# Fitting an antibody to a Paenibacillus exosporium leader peptide

A single lysine is the only charged residue in the site we are studying. Around it lie a glycine-rich stretch and strands that mix greasy and polar side chains. The target is the exosporium leader peptide of an unclassified Paenibacillus, possibly just one domain of it, and the binder is an antibody Fv.

Target: MAFNPDGNSFISYPISQGPGVSKGYYSSQIPGLTALVLVENDSADITLTVQVLTYFGDNFSFEVLPGSTYSFNINSIQLIGILSSSGTGIATGTLALFPSFGFPLFSNSRTVQG

Starting design: VH: DVQLQESGPSLVKPSQTLSLTCSVTGDSITSGPWSWIRKFPGNRLEYMGYVDAIGDTYYNPSLKSRISITRDTSKNQYYLDLNSVTTEDTATYYCANRTKGYWGQGTLVTVSA VL: DIVLTQSPATLSVTPGNSVSLSCRASQSVLKSLHWYQQKSHESPRLLIKYASERASGIPSRFSGSGSGTDFTLSINSVETEDFGMYFCQQNFFESYTFGGGTKLEIK

Co-folded model of the target and the binder:
Amino acid sequence: MAFNPDGNSFISYPISQGPGVSKGYYSSQIPGLTALVLVENDSADITLTVQVLTYFGDNFSFEVLPGSTYSFNINSIQLIGILSSSGTGIATGTLALFPSFGFPLFSNSRTVQG
Amino acid sequence: DVQLQESGPSLVKPSQTLSLTCSVTGDSITSGPWSWIRKFPGNRLEYMGYVDAIGDTYYNPSLKSRISITRDTSKNQYYLDLNSVTTEDTATYYCANRTKGYWGQGTLVTVSA
Amino acid sequence: DIVLTQSPATLSVTPGNSVSLSCRASQSVLKSLHWYQQKSHESPRLLIKYASERASGIPSRFSGSGSGTDFTLSINSVETEDFGMYFCQQNFFESYTFGGGTKLEIK
């Protein structure tokens, strides 16, 4: 578990995946988890589409262009996955979650096949 | 012009391993995900799995104990191994790149004693 | 697993008429839904990707719509070459499944 220097807890995962695939990175067993979801895209030419499944069926997606960082507050997070666009090379970056209201991060990282 | 071609046996005995090769020309197998998909009698399609540009694999959970997908970048080929086959594995097997929409012609594999 | 249900199973149409094919997902796949055509004795061909984007070389009479759980493939002015099987396919969150297909046949 990564620590915020200001005393708040957060967790981060390295993003590493080939182009044109969808890969899961985070799974929450706690309904009602609310967090700032931040994605830094370090890729040269691959757009990352962040896909968030919530416990209440209000699923979200947002795009993070090459070289960009985007973040959104999302309620009731269940699963977070990343779809990489077509392109060359390897999609890389960082997924970070900053929980609201002191929610503990009881993370079960999704197992990446391969 | 991109072409995918399946090759391998057309008849396999139960309990053996089905091994197929996909030869790719006109594109590099390091450029994206390369899949195996099969069509059963009765026209039902099943996504079996892929190997991606960085060598990571995905396997359909219903097959994950029996399936292996590998590649050889020097030959520009990727492979399917399906262990412990039964007659229910009789199908037409396709190699494909789903993001670019390329499919091989398919090869019928019959599993019979 | 995410189940895709296609309806109708068979659709009979006179060439020149327009049709719509339905695909319903058991849970939201957002826009990660794709459509394939497979004619007799041919390999599948990608028609529509991400619900509504035509693949390269696909005629404009094919269009897709929907998001979440309900998706439609529309074919305006069906031509004789369009008869065959149509499948939807999704790839949401490492789930890769196909629908059961709709057979488009001449009336």
């Amino acid at each position: 578990m990564a620590f915020n220097p200001d005393g708040n807890s957060f967790i981060s995962y390295p993003i590493s995946q080939g182009p044109g695939v969808s890969k899961g990175y985070y799974s929450s067993q706690i309904p009602g988890l609310t967090a700032l979801v931040l994605v830094e895209n370090d890729s040269a030419d691959i757009t990352l589409t962040v896909q968030v499944l919530t416990y209440f069926g209000d699923n979200f997606s947002f795009e993070v262009l090459p070289g960009s960082t985007y973040s959104f507050n999302i309620n009731s997070i269940q699963l977070i996955g990343i779809l990489s666009s077509s392109g060359t090379g390897i999609a890389t970056g960082t997924l970070a979650l900053f929980p609201s209201f002191g929610f503990p991060l009881f993370s079960n990282s999704r197992t990446v096949q391969g | 012009d991109v072409q995918l071609q399946e090759s391998g046996p057309s008849l396999v005995k139960p309990s053996q391993t089905l091994s197929l090769t996909c030869s790719v020309t006109g594109d590099s197998i390091t450029s994206g995900p390369w899949s195996w998909i099969r069509k059963f009698p009765g026209n039902r399609l099943e996504y079996m799995g892929y190997v991606d540009a960085i060598g990571d694999t995905y396997y359909n959970p219903s097959l994950k104990s029996r399936i292996s997908i590998t590649r050889d970048t020097s030959k520009n080929q990727y492979y399917l191994d399906l262990n412990s086959v039964t007659t229910e594995d009789t199908a037409t097997y396709y190699c494909a790149n789903r993001t670019k929409g390329y499919w091989g012609q398919g090869t019928l594999v019959t599993v019979s004693a | 697993d995410i189940v895709l249900t296609q309806s109708p199973a068979t659709l009979s149409v006179t060439p020149g008429n327009s049709v719509s094919l339905s695909c319903r997902a058991s849970q939201s796949v957002l826009k990660s839904l794709h459509w394939y055509q497979q004619k007799s004795h041919e390999s599948p061909r990608l028609l529509i990707k991400y619900a509504s984007e035509r693949a390269s070389g696909i005629p404009s009479r094919f269009s897709g719509s929907g998001s979440g759980t309900d998706f439609t493939l529309s074919i305006n002015s069906v031509e004789t070459e369009d008869f065959g099987m149509y499948f939807c396919q999704q790839n949401f969150f490492e789930s890769y499944t196909f629908g059961g297909g709709t057979k488009l046949e001449i009336k």

None of these antibodies has been made or assayed, so every structure and every effect on binding is a computed prediction. Residues are numbered sequentially along each chain, not by an antibody convention.

At the start, the heavy chain covers the target from Gln17 to Val21, and heavy-chain Asp56 forms a salt bridge with that lysine, Lys23. The light chain's first binding loop, CDR-L1, faces target Gln51 and Asn59, while CDR-L3 lies against the target around Gly24 and Leu79. Each mutant is built from the best design so far and compared with it.

## The polar contacts of CDR-L1

Light-chain S28D with S32N seems, in the prediction, to help binding. Light-chain Asp28 keeps the serine's hydrogen bond to target Asn59 and also packs against it, while Asn32 preserves the bond to target Gln51. The longer side chains may reach their partners more comfortably, though we cannot divide the credit. Both mutations are carried forward.

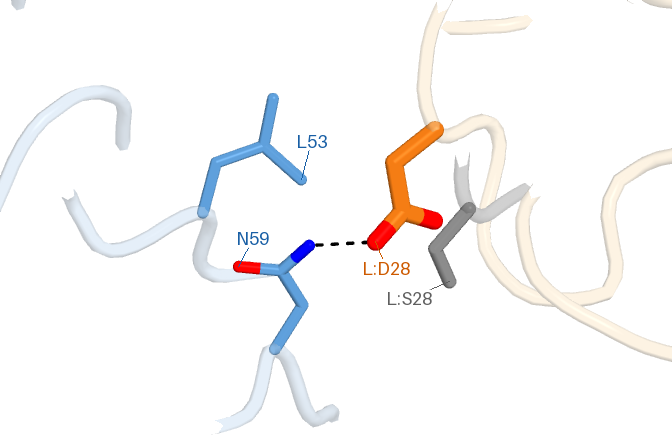
Light-chain S28D near target Leu53 and Asn59, with the old side chain gray, the new one orange and the target's residues blue. Throughout, dashed lines are the polar contacts of just the one model drawn; some don't hold up in repeat predictions, and the text doesn't count them.

The light-chain D28S, N32D mutant is predicted to be a weaker binder than the best design so far. Ser28 still bonds to target Asn59 but no longer packs on it. Asp32 loses the bond to target Gln51, and light-chain Leu30 leaves target Phe60. Aspartate cannot donate a hydrogen bond as asparagine can, which may matter here.

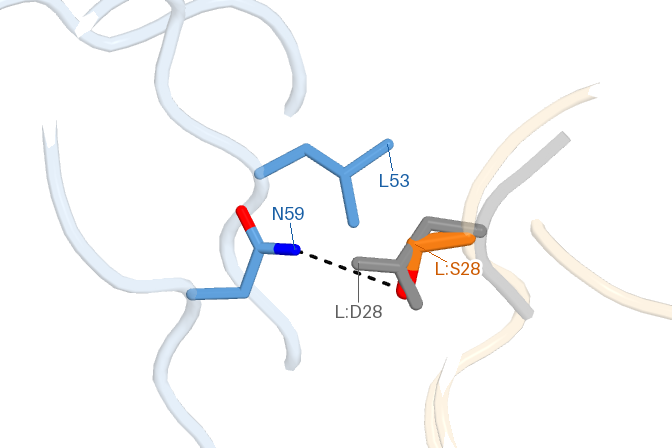
Light-chain D28S beside target Leu53 and Asn59.

## Around the rim of the site

After heavy-chain D52A and R98S with light-chain Q27I, the modelled binder holds the target far more loosely. Heavy-chain Asp52 and Arg98 had bonded to the backbone of target Gly18 and Gly20, while light-chain Gln27 only grazed target Leu53. The mutant has no reliable pose. Glycine offers a partner little but backbone, so losing those bonds is a plausible cause.

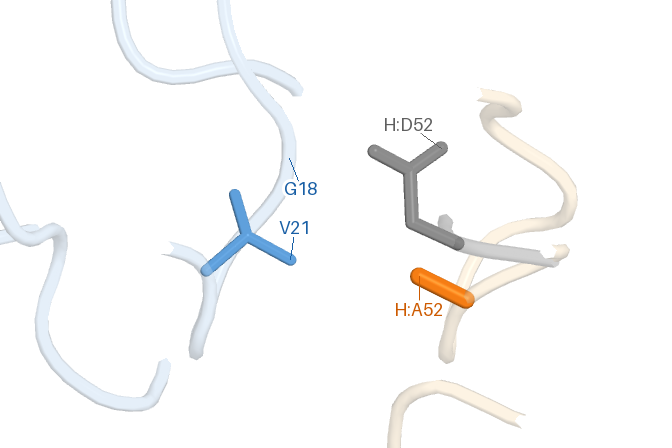
Heavy-chain D52A near target Gly18 and Val21.

If heavy-chain S31I and light-chain D28L are made, binding is expected to be much worse. Heavy-chain Ser31 merely brushed target Pro19 and Gly87, but light-chain Asp28 bonded to target Asn59, which a leucine side chain cannot do. No dependable structure emerges to show which mutation matters.

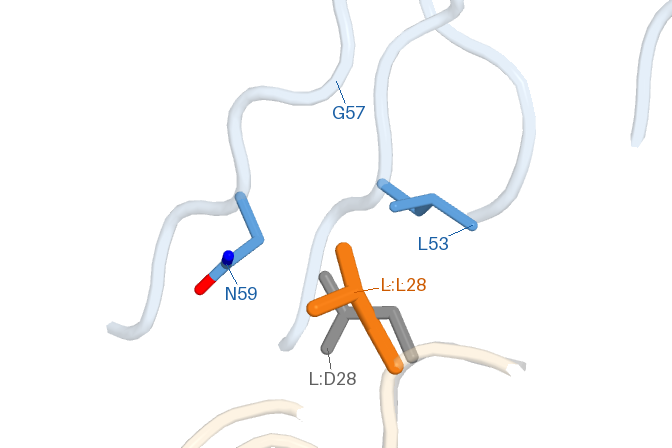
Light-chain D28L near target Leu53, Gly57 and Asn59.

Light-chain D28L with Y50I appears to hurt predicted binding badly. Besides the Asn59 bond, this removes the CDR-L2 tyrosine ring that rested on target Leu83. The pose is again uncertain. Both leucine mutants fare poorly, but each carries a second mutation.

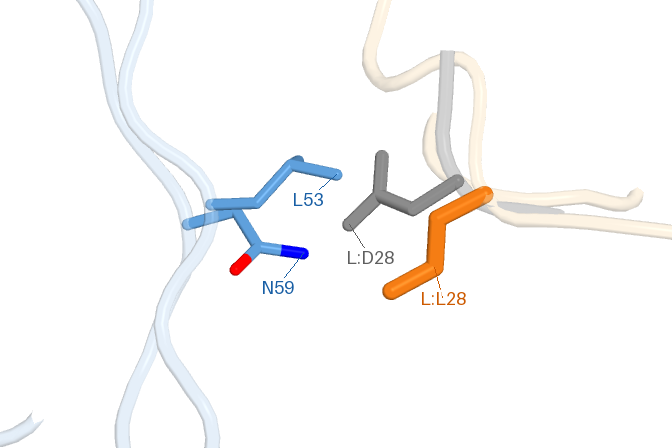
Light-chain D28L, overlaid on the earlier pose, with target Leu53 and Asn59.

## Backbone bonds and hydrophobic patches

The mutant with heavy-chain D52Q and light-chain Y96W is computed to be a far weaker binder. The original side chains bonded to the backbone of target Gly18 and Ser22, respectively. Their larger replacements may not fit the same geometry, although the model cannot place this mutant with confidence.

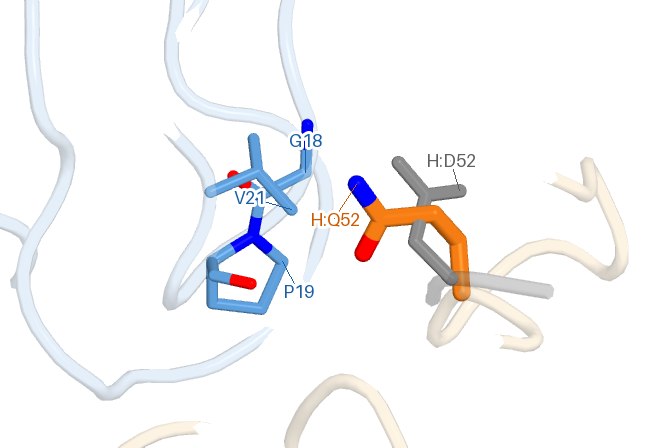
Heavy-chain D52Q near target Gly18, Pro19 and Val21.

After light-chain Q27E and L30A, the predicted grip is much looser. Gln27 had little contact to lose, whereas Leu30 lay across target Gln51, Asn59 and Phe60. There is no trustworthy pose, but alanine probably leaves that patch uncovered.

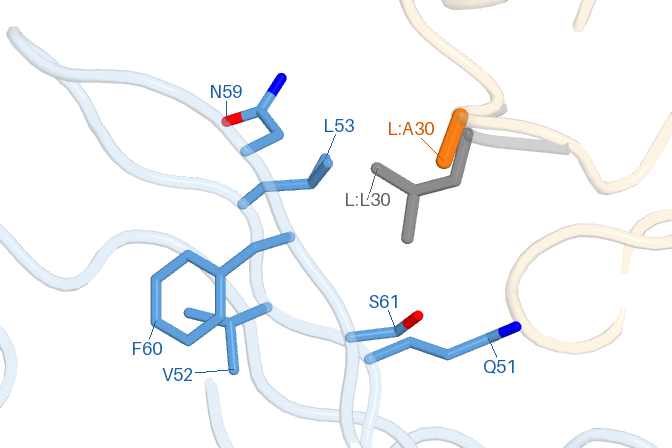
Light-chain L30A, overlaid on the earlier pose, with target Gln51, Leu53, Asn59 and Phe60.

With heavy-chain S31L and light-chain F93W, the binder should bind much worse, according to the model. Light-chain Phe93 bonded through its backbone to target Ser22 and nestled among Gly24, Leu53, Leu79, Ile80 and Gly81. Tryptophan may be too bulky there, but the pose is unresolved, and the leucine replacing the peripheral heavy-chain serine could also contribute.

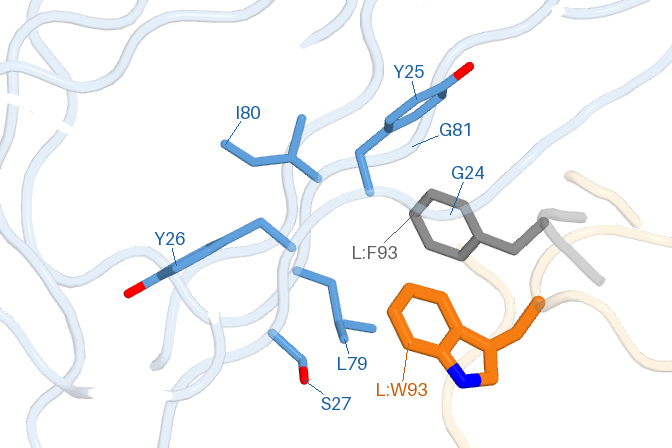
Light-chain F93W near target Gly24, Leu79, Ile80 and Gly81.

Heavy-chain Y50H with light-chain N32A and F93W looks very damaging to predicted binding. Heavy-chain Tyr50 had packed on target Val21, and light-chain Asn32 had bonded to target Gln51. With both replaced and tryptophan again at light-chain 93, no convincing pose is found, and no single cause can be picked out.

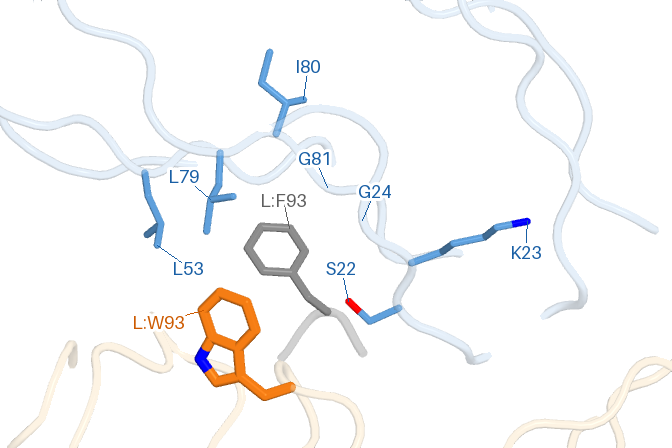
Light-chain F93W, overlaid on the earlier pose, with target Ser22, Gly24 and Leu79.

## CDR-L3 and its neighbours

The light-chain D28G, F92A, Y96N mutant is a weaker binder in the model. Gly28 only skims target Asn59, Ala92 gives up the ring's packing on target Gln51 and Leu53, and Asn96 loses the bond to target Ser22. Heavy-chain Arg98 and Thr99 also let go of target Gly20, which suggests that trimming one chain can unsettle the other.

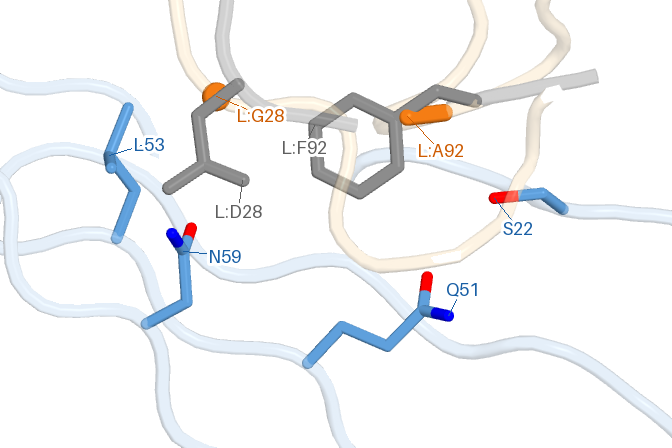
Light-chain F92A and D28G with target Ser22, Gln51, Leu53 and Asn59.

After heavy-chain D52E with light-chain Q27L and E94K, the binder is predicted to hold on more loosely. Yet heavy-chain Glu52 keeps the bond to target Gly18 and adds packing on Val21, and light-chain Leu27 now packs on target Leu53. Against this, light-chain Leu30 loses target Phe60. Light-chain Lys94 makes hardly any contact, much like the glutamate, but its positive charge may be unwelcome near target Lys23.

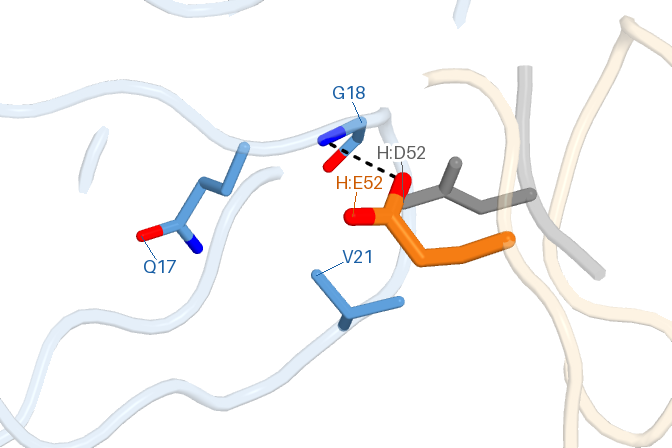
Heavy-chain D52E near target Gln17, Gly18 and Val21.

If heavy-chain Y50V and light-chain Y96L are made, computed binding is far worse. These tyrosines served adjacent target residues, the first packing on Val21 and the second bonding to the Ser22 backbone. The replacements have neither ring nor hydroxyl, and the binder finds no settled position.

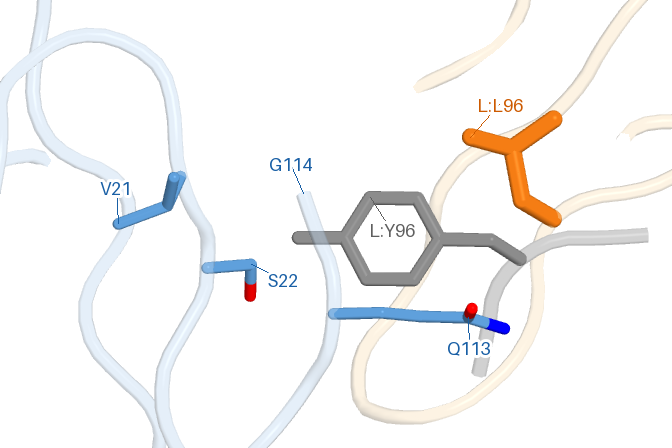
Light-chain Y96L near target Val21 and Ser22.

## The strands around target Gln51 and Leu53

Light-chain L30G with Y96H seems to harm predicted binding severely. Gly30 retains only a trace of contact with target Asn59, and His96 makes no lasting contact. Light-chain Phe92 picks up Asn59, but both it and Phe93 lose target Leu53. Leucine at light-chain 30 may therefore support its neighbours as well as cover the target.

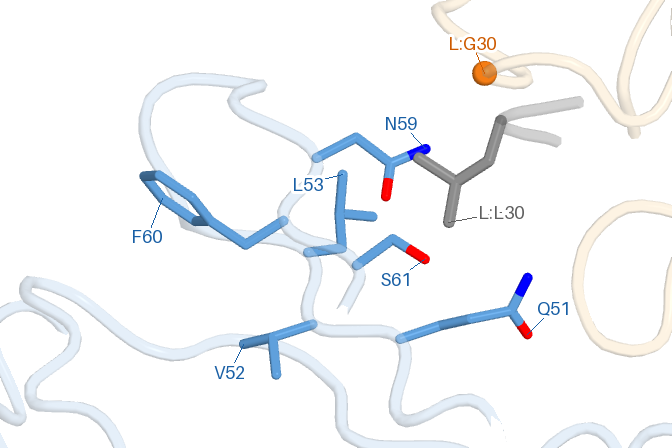
Light-chain L30G with target Gln51, Leu53, Asn59 and Phe60.

The mutant with heavy-chain I54L and light-chain L30F is predicted to be a stronger binder. Light-chain Phe30 keeps target Gln51, Asn59 and Phe60 and extends over Val52, Leu53 and Ser61, while light-chain Phe93 gives up Leu53. Heavy-chain Leu54 keeps target Gln17 and Ile90 but loses Gly18. A flat ring spreading across neighbouring strands is the likelier source of the gain, though it is not tested alone. Both mutations are carried forward.

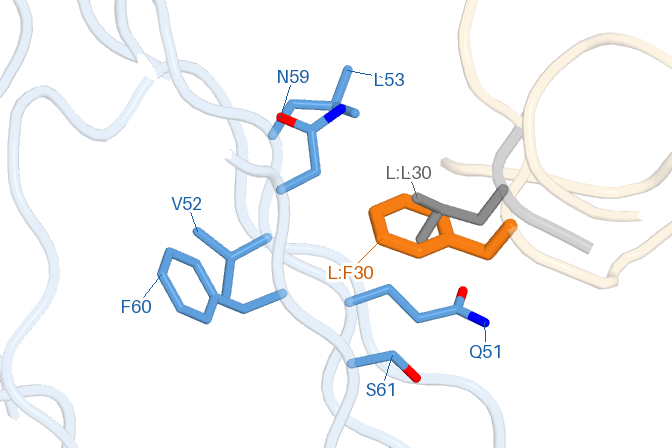
Light-chain L30F with target Gln51, Val52, Leu53, Asn59, Phe60 and Ser61.

After heavy-chain Y50S with light-chain Q27W and F30N, the expected hold is far looser. Small polar residues replace the rings on target Val21 and the Gln51 patch, and a large ring arrives where glutamine just touched target Leu53. The pose is unreliable, but lost hydrophobic cover is a reasonable explanation.

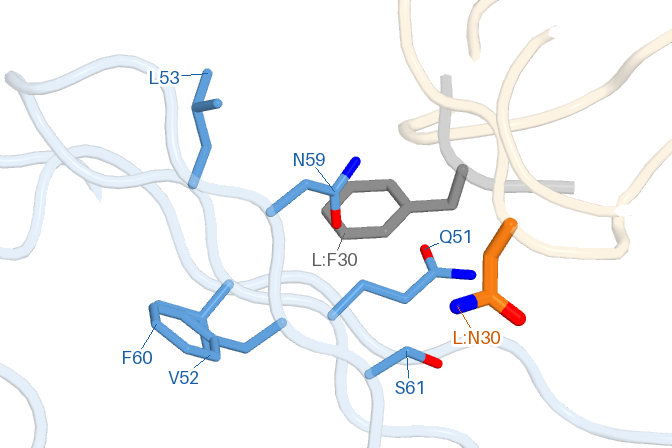
Light-chain F30N with target Gln51, Leu53, Asn59 and Phe60.

## The target strand from Val21 to Gly24

If heavy-chain Y50L and light-chain Y50R are made, the binder is predicted to bind much worse. The leucine still packs on target Val21, but the arginine abandons target Leu83. Light-chain Asp28 loses target Leu53 and light-chain Glu94 loses its bond to target Gly24, although heavy-chain Asp52 gains one to target Gly18. A charged side chain is probably a poor partner for Leu83.

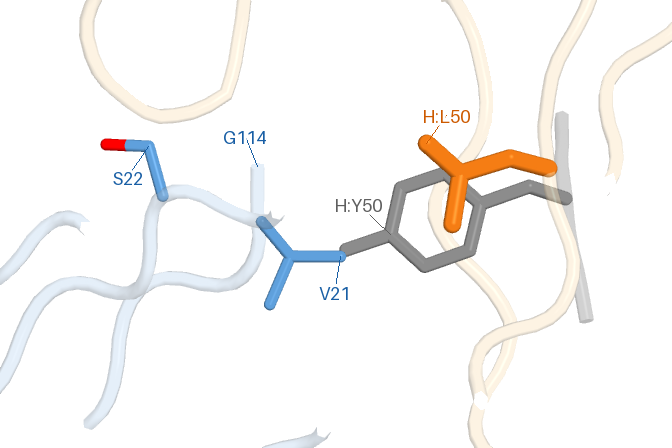
Heavy-chain Y50L near target Val21 and Ser22.

Heavy-chain W34Y with light-chain D28S and F93L appears to help binding in the model. Neither residue at heavy-chain 34 steadily touches the target. Light-chain Ser28 only brushes target Leu53 and Asn59, where aspartate had packed and bonded. Light-chain Leu93 keeps the Ser22 backbone bond and the Leu79 packing but releases target Gly24 and Ile80. Light-chain Glu94 and Tyr96 also lose their bonds to the target backbone. These contacts do not explain the gain, but they show that several hydrogen bonds are dispensable in this setting. All three mutations are carried forward.

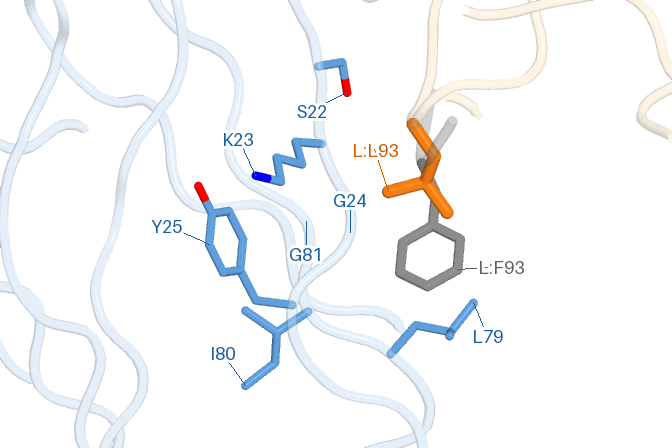
Light-chain F93L near target Ser22, Gly24, Leu79 and Ile80.

The light-chain S28R, E94I mutant is computed to be a much weaker binder. Arg28 makes a backbone hydrogen bond with target Asn59. Ile94 makes one with target Ser22 and packs on Ser22, Lys23 and Leu79, where glutamate had packed on Lys23. However, the whole pose shifts. Despite some further new contacts, light-chain Phe30 loses target Gln51 and Val52, and heavy-chain Pro33 loses target Gly20. That displacement, or the missing negative charge beside Lys23, may outweigh the local gains.

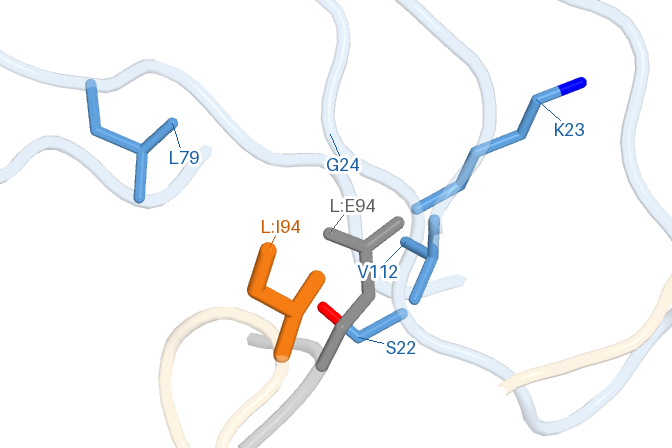
Light-chain E94I, with the old binder overlaid on the new pose, near target Ser22, Lys23 and Leu79.

## What this target asks of a binder

The best design overall carries heavy-chain W34Y and I54L with light-chain L30F, S32N and F93L, and light-chain 28 is back to serine. It is predicted to bind far better than the start, with a confidently modelled interface.

Final design: VH: DVQLQESGPSLVKPSQTLSLTCSVTGDSITSGPYSWIRKFPGNRLEYMGYVDALGDTYYNPSLKSRISITRDTSKNQYYLDLNSVTTEDTATYYCANRTKGYWGQGTLVTVSA VL: DIVLTQSPATLSVTPGNSVSLSCRASQSVFKNLHWYQQKSHESPRLLIKYASERASGIPSRFSGSGSGTDFTLSINSVETEDFGMYFCQQNFLESYTFGGGTKLEIK

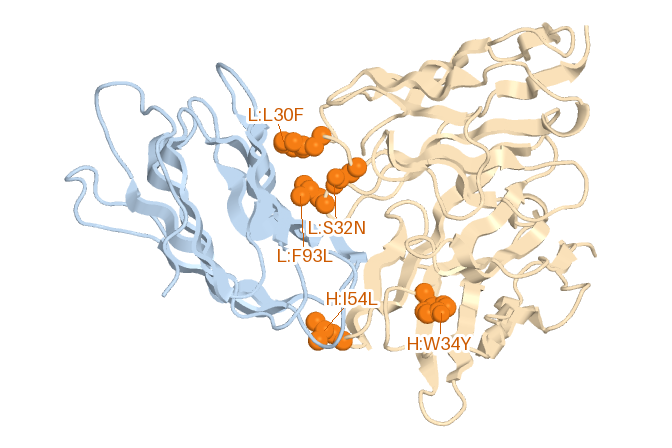
The whole final complex, with the target pale blue, the binder pale orange and the side chains that differ from the start as orange spheres.

Since no mutation is tested alone, the lessons are tendencies. On the light chain, the predictions favor a broad aromatic at 30 across target Gln51, Leu53 and Asn59, with Asn32 bonding to Gln51 and Phe92 packing alongside. They favor Tyr50 on target Leu83, a hydrophobic residue no larger than phenylalanine at 93 against target Leu79, and glutamate at 94 beside target Lys23. Position 28 accepts serine or aspartate.

On the heavy chain, they favor Pro33, Tyr50 and Thr99 covering target Gly20 and Val21, and a branched hydrophobic residue at 54 against target Gln17 and Ile90.

They weigh against small side chains at light-chain 30, tryptophan at light-chain 93, and leucine or arginine at light-chain 28. Every mutant that replaces either chain's Tyr50, heavy-chain Asp52 or light-chain Tyr96 also fares worse. Above all, the predictions favor keeping the hydrophobic patches covered over adding contacts that displace the binder.